The target is an EthD domain-containing protein.

Target sequence: MVYRAVVMYPNEPDTTFDEAYYKEHHMALVEQIWGKYGIKGWSIQKYTNAMDGSPSKYLIACTLEWESAESLQNAVKDPETPKIFEDIPKFTNKQPITLAGDSI

Starting nanobody, numbered sequentially along the chain: QVQLVESGGGLVQAGGSLRLSCAASGSIYNILSMGWYRQAPGKQRELVAAIYWIGLPKYADSVKGRFTISRGNAKNTVYLQMNSLSVEDTAVYYCAARAYGKYGNPGKSEGKTYWGQGTQVTVSS

Computed backbone of the complex, before any changes:
Amino acid sequence: MVYRAVVMYPNEPDTTFDEAYYKEHHMALVEQIWGKYGIKGWSIQKYTNAMDGSPSKYLIACTLEWESAESLQNAVKDPETPKIFEDIPKFTNKQPITLAGDSI
Amino acid sequence: QVQLVESGGGLVQAGGSLRLSCAASGSIYNILSMGWYRQAPGKQRELVAAIYWIGLPKYADSVKGRFTISRGNAKNTVYLQMNSLSVEDTAVYYCAARAYGKYGNPGKSEGKTYWGQGTQVTVSS
């Protein structure tokens, strides 16, 4: 059974997002700190437009797949986890929205 | 204009408890964390506790198990419950809000820390 967390970055007129840093440095940091807690995989999606042609409300979404909700909870409690959050300003000026849930 | 307003300091006997509160007036763009620093006379300002926007707390080793940081129902409000106080906890306590994203170059943002005026906590033996 897979437990998924989704991290979504708002797409606003003033949004800046360093995709290369995110993919190369931020996700490496995530793997370094959280990898031992049972990440099964992750993917990054970039959105340009909503289906109606308007600008998408979210620019970047990352889905992290975990072995369980407990795996994610243990990862977040790691003493090094603050380093992941403190890295966000290095690639974007937007605070992400985070959700997590079971497969149905 | 952003202003952090602290309350709850004062004089307390060793072993006692105090609860500090802090609320932001005005809008702060993208708060990464809010928390408390303290400065005793002749000492450097040090982190006491912080809580990240996702709800994760962080504590200085010297206060773990005795102090608890929490968020209030009101936006940009934090509390610090201080239990088992000792004379070594005597200091001015400053609320701080660490923000980002309004300043800096495209693709990267720079942080700004907002500070309160400080509230005195005095622990008597």
């Amino acid at each position: 059974m897979v437990y998924r967390a989704v991290v979504m970055y708002p797409n606003e007129p003033d949004t800046t997002f360093d995709e290369a840093y995110y993919k190369e440095h931020h996700m490496a940091l995530v793997e370094q700190i959280w990898g031992k807690y049972g990440i099964k995989g992750w993917s990054i999606q970039k959105y340009t437009n909503a289906m109606d042609g308007s600008p998408s409300k979210y620019l970047i979404a990352c889905t992290l797949e975990w072995e369980s909700a407990e795996s994610l909870q243990n990862a977040v409690k790691d003493p090094e986890t603050p380093k992941i959050f403190e890295d966000i300003p290095k690639f974007t000026n937007k605070q992400p929205i985070t959700l997590a849930g079971d497969s149905i | 204009q952003v202003q952090l307003v602290e309350s709850g300091g004062g004089l307390v006997q060793a072993g006692g408890s105090l609860r500090l509160s802090c609320a932001a007036s005005g809008s702060i763009y993208n708060i990464l964390s809010m928390g408390w620093y303290r400065q005793a006379p002749g000492k450097q300002r040090e982190l006491v506790a912080a809580i990240y926007w996702i709800g994760l707390p962080k504590y200085a080793d010297s206060v773990k198990g005795r102090f608890t940081i929490s968020r209030g129902n009101a936006k940009n409000t934090v509390y610090l419950q201080m239990n088992s106080l000792s004379v070594e906890d005597t200091a001015v306590y400053y609320c701080a809000a660490r923000a980002y994203g309004k300043y800096g170059n495209p693709g990267k943002s720079e942080g700004k820390t907002y500070w309160g005026q400080g509230t005195q906590v005095t622990v008597s033996s």

All structures and effects described here come from a prediction model rather than measurement, and real binding may differ.

The L32F+G101L mutant is predicted to bind far worse than the starting design. Originally, binder Leu32 rests against target Phe85 and Glu86, while Gly101 grazes target Asn93. The mutant cannot be placed reliably on the target, so crowding is only a guess, and neither replacement can be singled out.

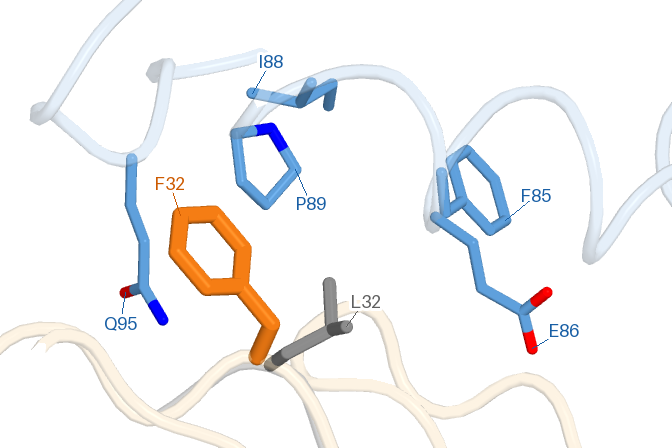
L32F near target Phe85, Glu86 and Pro89, with the old side chain gray, the new one orange and target residues blue. Throughout, dashed lines are the polar contacts of just the one model drawn; the discussion ignores those that don't recur across predictions.

With Y100F, computed affinity improves over the starting design. Binder Tyr100 lies against target Ile88, Pro89 and Lys94; phenylalanine keeps these partners and adds Asn93 and Gln95. The site seems to suit a ring without a polar hydroxyl. Hydrogen bonds also shift: binder Asn30 moves from the backbone of target Asn93 to that of Gln95, binder Trp53 gains the backbone of target Pro96, and binder Tyr29 releases target Lys94. This mutant becomes the working design.

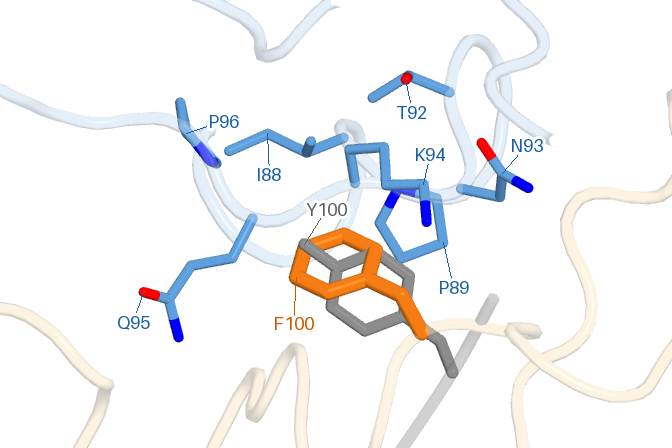
Y100F among target Ile88, Pro89, Asn93, Lys94 and Gln95.

Taken together, R98I+G107I appears to disfavor binding in the model. Binder Arg98 forms a salt bridge with target Glu86, which uncharged isoleucine cannot replace, and the new Ile107 only brushes target Asp18 and Lys90. The lost charge pair is a likely cause, even though binder Lys58 now pairs with that glutamate.

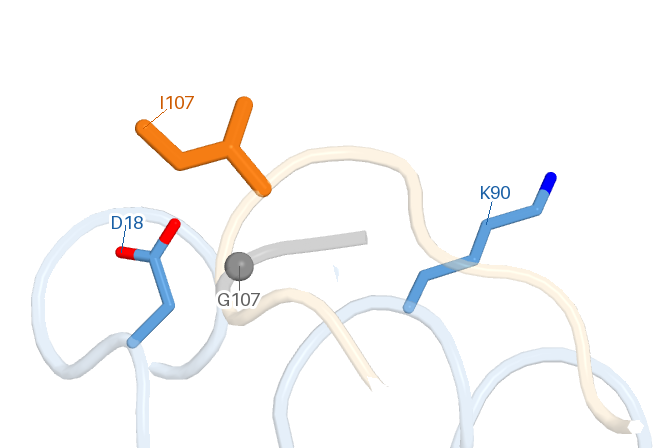
G107I near target Asp18 and Lys90, with the old binder laid onto the new pose.

The predicted outcome for Y29S+N105S, compared with the working design, is a gain. Neither binder position holds a steady contact before or after shrinking to serine, and binder Pro106 leaves target Thr16. The contacts do not explain the improvement. Both serines are carried forward.

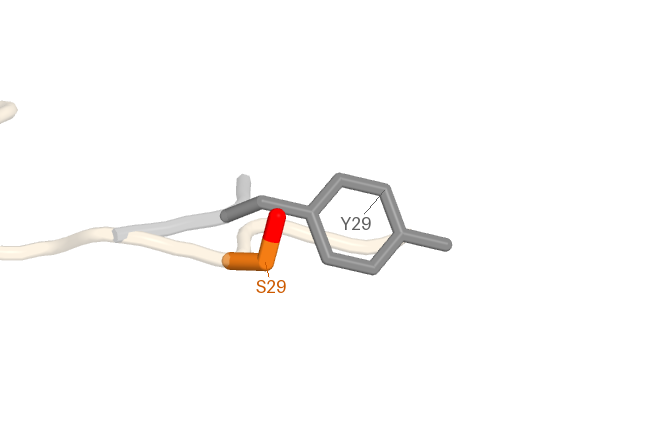
Y29S, with no target residue close enough to draw.

The Y52F+L56Y mutant is expected to be a far worse binder than the working design. Binder residue 52 still lies against target Pro82, Phe85 and Glu86, but loses its hydrogen bond to the glutamate. At binder position 56, tyrosine retains leucine's contacts with target Thr81 and Phe85, adds Val76, Lys77 and Pro82, and hydrogen-bonds to the Asp78 backbone. A wider footprint does not guarantee a better design.

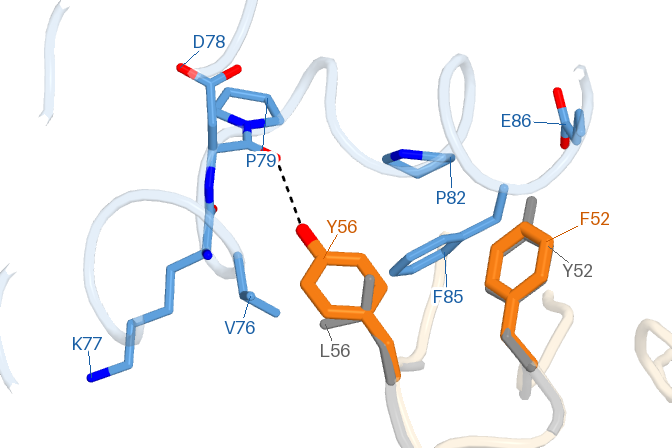
L56Y and Y52F beside target Val76, Asp78, Pro82, Phe85 and Glu86.

With Y52F alone, modelled affinity declines. The ring keeps its neighbors, so the missing hydroxyl bond to target Glu86 is the probable cause. New links from binder Lys58 to that glutamate and from the binder Lys102 backbone to target Asn93 do not compensate. The milder loss suggests that L56Y added harm in the previous mutant.

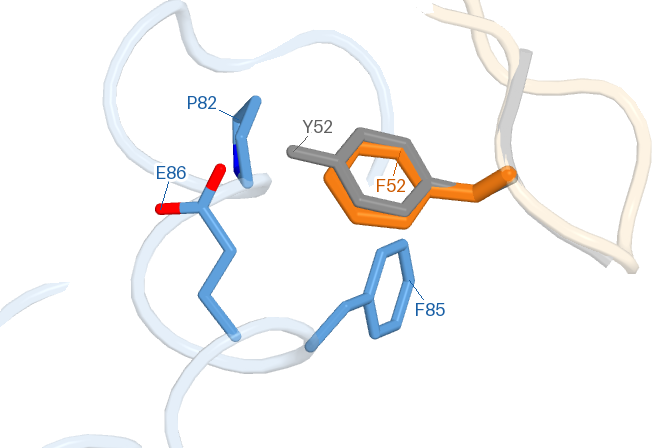
Y52F against target Pro82, Phe85 and Glu86.

On its own, S109P appears neutral for predicted binding. Binder Ser109 hydrogen-bonds to the backbone of target Pro89 through both its side chain and its backbone. Proline has no donor for such bonds and instead nestles against target Lys90, Phe91, Thr92 and Asn93. Packing may offset the lost bonds, and the working design keeps serine.

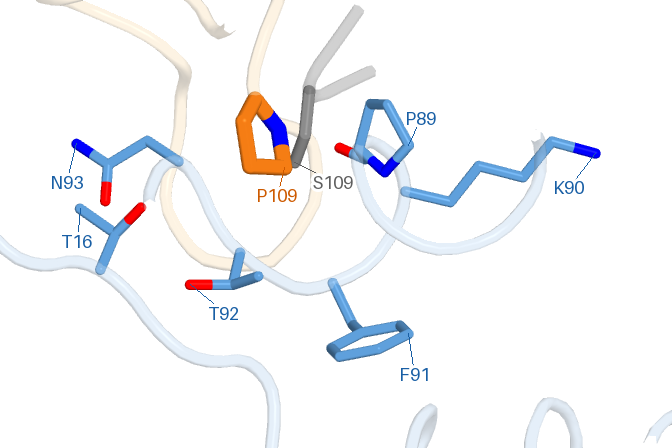
S109P alongside target Pro89 through Asn93.

For N30W, the computed outcome is a large loss. Binder Asn30 hydrogen-bonds to the target backbone at Asn93 and Gln95. Tryptophan keeps the former bond and spreads over target Ile88 and Asn93 through Pro96. However, binder Ile31 loses its backbone bond to target Gln95, and binder Phe100 loses target Ile88 and Lys94. The bulky indole seems to displace its neighbors.

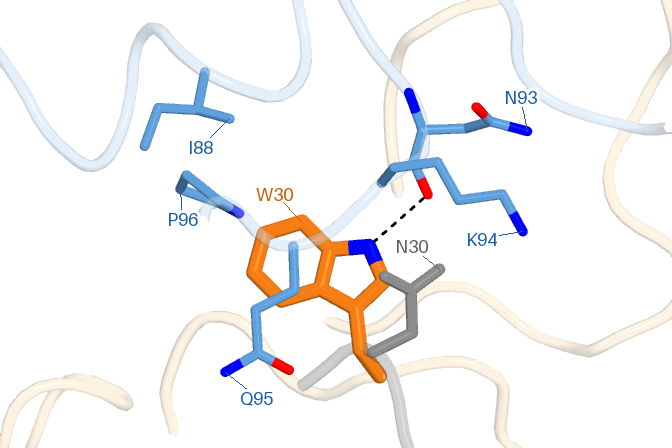
N30W near target Ile88 and Asn93 through Pro96.

The Y52F+S109A mutant is modelled as a worse binder than the working design. Binder Ala109 lacks serine's bonds to target Pro89 and only skims the surface. Target Glu86 loses both the hydrogen bond from binder Tyr52 and the salt bridge from Arg98, pairing with binder Lys58 instead. Since Y52F alone is unfavorable, alanine's share is unclear.

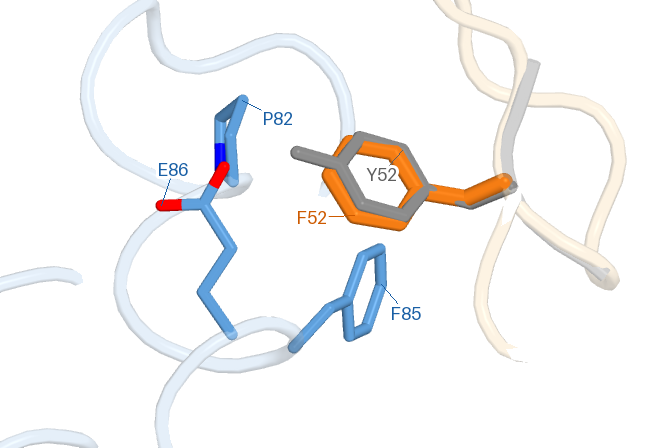
The Y52F replacement with target Pro82, Phe85 and Glu86.

For F100V+S109N, predicted affinity falls sharply. Binder Val100 still meets target Pro89, Asn93 and Lys94, but no longer reaches Ile88 or Gln95, and binder Asn109 gives up the bonds to target Pro89. Binder Asn30 and Arg98 also lose their links to target Gln95 and Glu86, respectively. Valine may be too short for this site, although the pair does not isolate its effect.

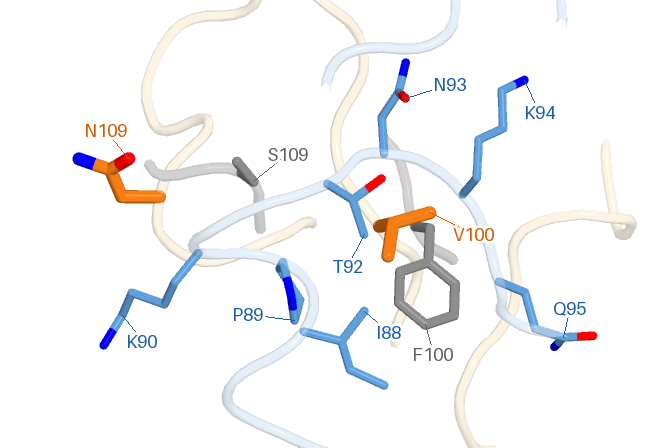
F100V and S109N near target Ile88, Pro89, Lys90 and Gln95.

Taken alone, W53M appears to strongly disfavor binding in the model. Methionine touches the same target residues as binder Trp53, namely Phe85, Ile88, Gln95 and Pro96, but cannot donate the hydrogen bond to the Pro96 backbone. That bond and the broad, rigid ring probably both matter, and extra packing by binder Leu32 and Ile54 is no substitute.

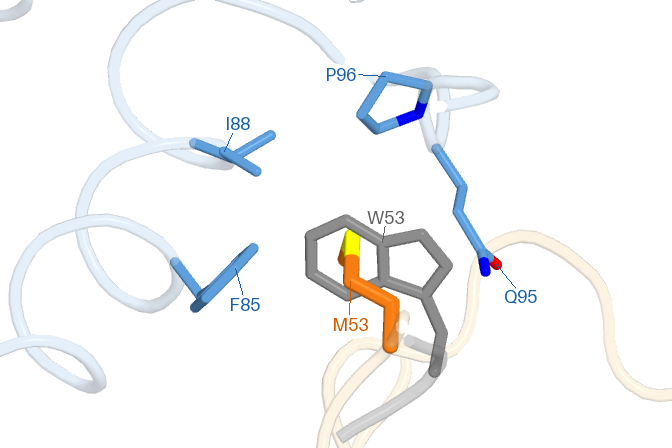
W53M among target Phe85, Ile88, Gln95 and Pro96.

The expected result of I28L, relative to the working design, is a gain. Neither isomer makes a lasting contact with the target, so contacts offer no explanation, though the different branching might help settle the binder's first loop. Leu28 joins the working design.

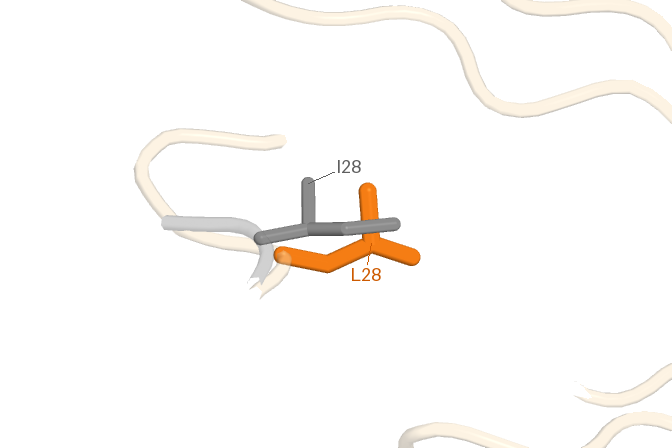
I28L, with no target residue near enough to show.

In this new background, the Y52F mutant is predicted to bind worse than the working design. Ring packing survives, but target Glu86 loses the hydroxyl bond and trades binder Arg98 for Lys58. Binder Asn30 also slips off target Lys94. The preference for tyrosine thus persists with Leu28 present.

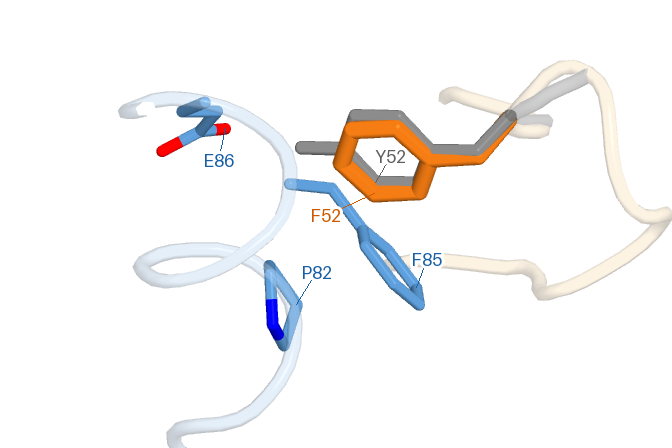
Y52F beside target Pro82, Phe85 and Glu86.

With R98Y, computed affinity drops. Binder Tyr98 leans on target Glu86 and Pro89 and hydrogen-bonds to the glutamate's backbone, but the salt bridge is gone. Binder Asn30 also loses its bonds to target Asn93 and Gln95. As with isoleucine, a neutral side chain seems a poor stand-in for arginine facing an acid.

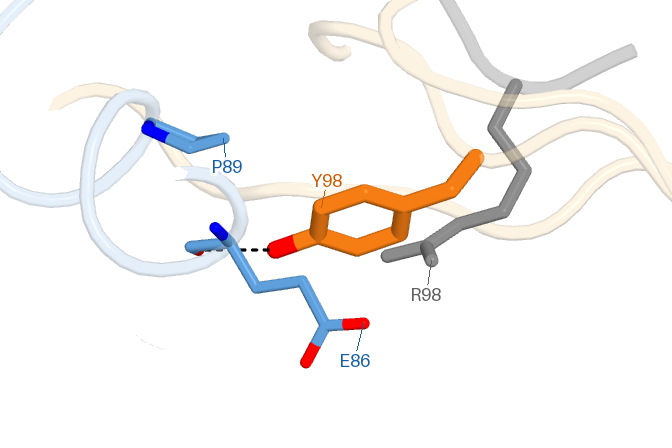
R98Y next to target Glu86 and Pro89.

As a pair, Y52F+I54V appears to weaken predicted binding. Binder Val54 keeps isoleucine's contact with target Phe85 and adds Thr98, while binder Phe52 lacks the bond to target Glu86. The outcome resembles that of Y52F alone, so valine shows no clear effect of its own.

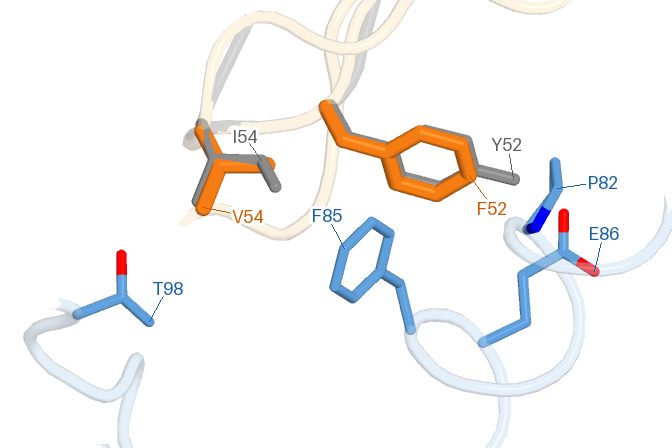
Y52F and I54V with target Pro82, Phe85, Glu86 and Thr98.

For L32I+S109K, the modelled outcome is a large loss. Both binder positions touch the target only lightly in the working design. After replacement, both press on target Pro89 and the lysine hydrogen-bonds to target Thr16, while binder Asn30 leaves target Lys94. These changes do not readily account for so large a decline.

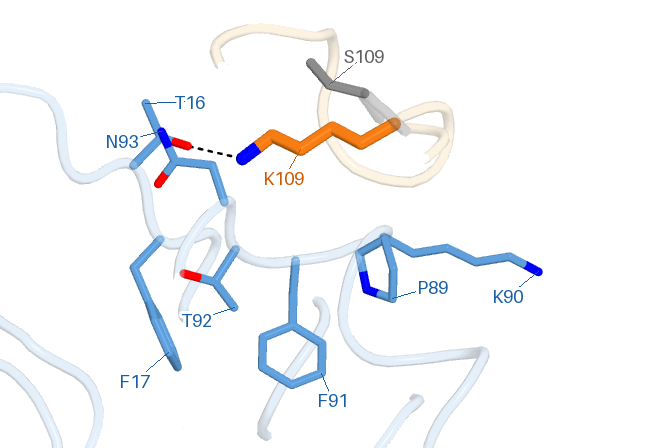
S109K near target Thr16, Pro89 and Lys90.

The Y52F+G101D mutant is expected to bind less well than the working design. Binder Asp101, like glycine, merely grazes target Asn93. Target Glu86 loses its bonds to binder residues 52 and 98, as it does with Y52F alone in this background, which may be explanation enough.

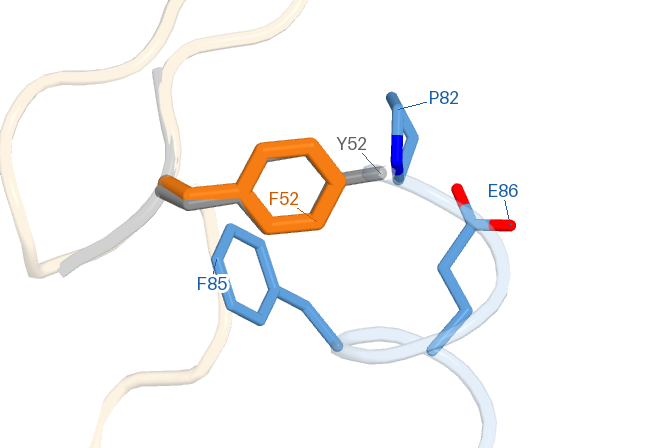
Y52F facing target Pro82, Phe85 and Glu86.

With G101I, predicted affinity declines steeply. Binder Ile101 only brushes target Thr92 and Asn93, little different from glycine, so the contacts leave the result unexplained. The loop may tolerate a bulky hydrophobic residue poorly, which would fit the large loss in the mutant containing G101L and the milder one with G101D.

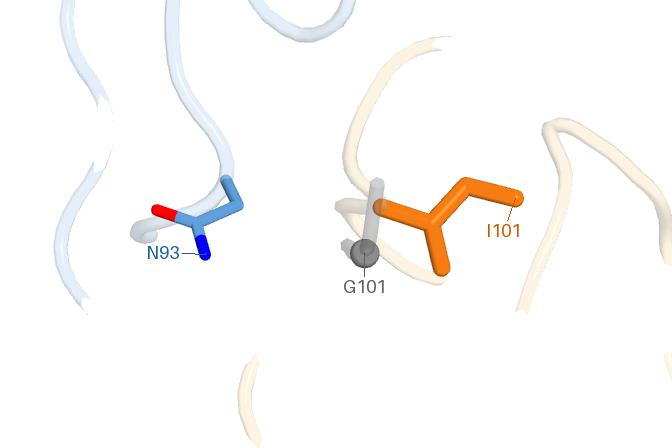
G101I beside target Asn93.

By itself, M34T appears neutral for binding in the model. Binder residue 34 has no steady target contact as either methionine or the smaller, polar threonine, and the working design keeps methionine.

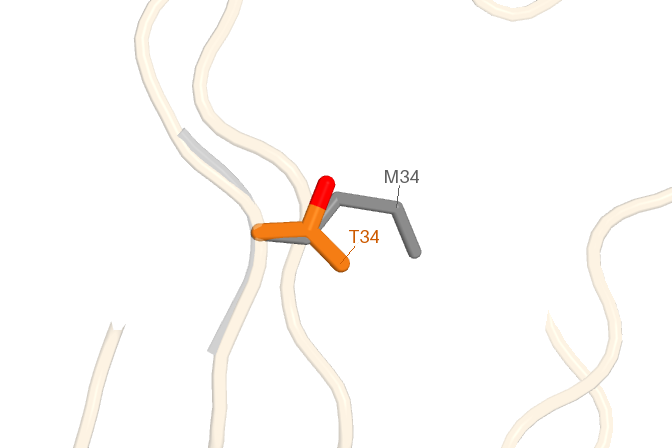
M34T, with no target residue within drawing range.

The best design overall carries I28L+Y29S+Y100F+N105S. It is predicted to bind far better than the starting nanobody, with a confidently modelled interface.

Final sequence: QVQLVESGGGLVQAGGSLRLSCAASGSLSNILSMGWYRQAPGKQRELVAAIYWIGLPKYADSVKGRFTISRGNAKNTVYLQMNSLSVEDTAVYYCAARAFGKYGSPGKSEGKTYWGQGTQVTVSS

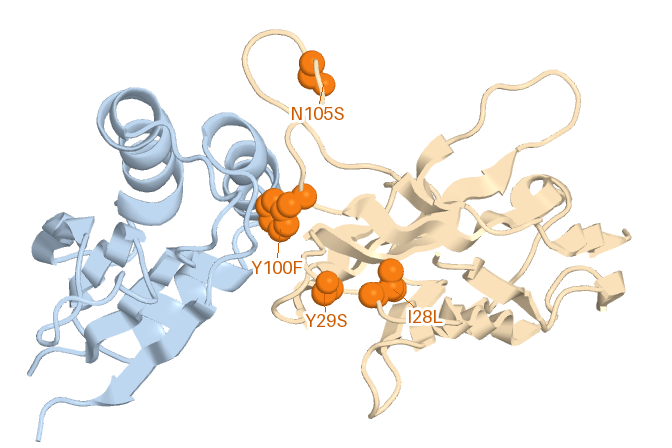
The final complex, with the target pale blue, the binder pale orange and side chains that differ from the start as orange spheres.

The predictions favor a binder that covers the target's nonpolar Pro82, Phe85, Ile88 and Pro89 with aromatic rings while satisfying the polar groups nearby. On the binder, position 52 favors tyrosine, whose hydroxyl reaches target Glu86, and position 98 favors arginine to pair with the same acid. Position 53 favors tryptophan, which both packs and bonds to the target Pro96 backbone, and position 100 favors phenylalanine over tyrosine. A compact Asn30 and the Ile31 backbone hold the target loop from Asn93 to Gln95, while binder Ile54 and Leu56 supply aliphatic packing against target Phe85.

Away from direct contact, the predictions also favor binder Leu28 and the Ser29 and Ser105 pair. They argue against bulky hydrophobic residues at binder positions 30 and 101, probably against a large ring at 56, and against giving up the polar links to target Glu86 and the target loop merely to touch more surface.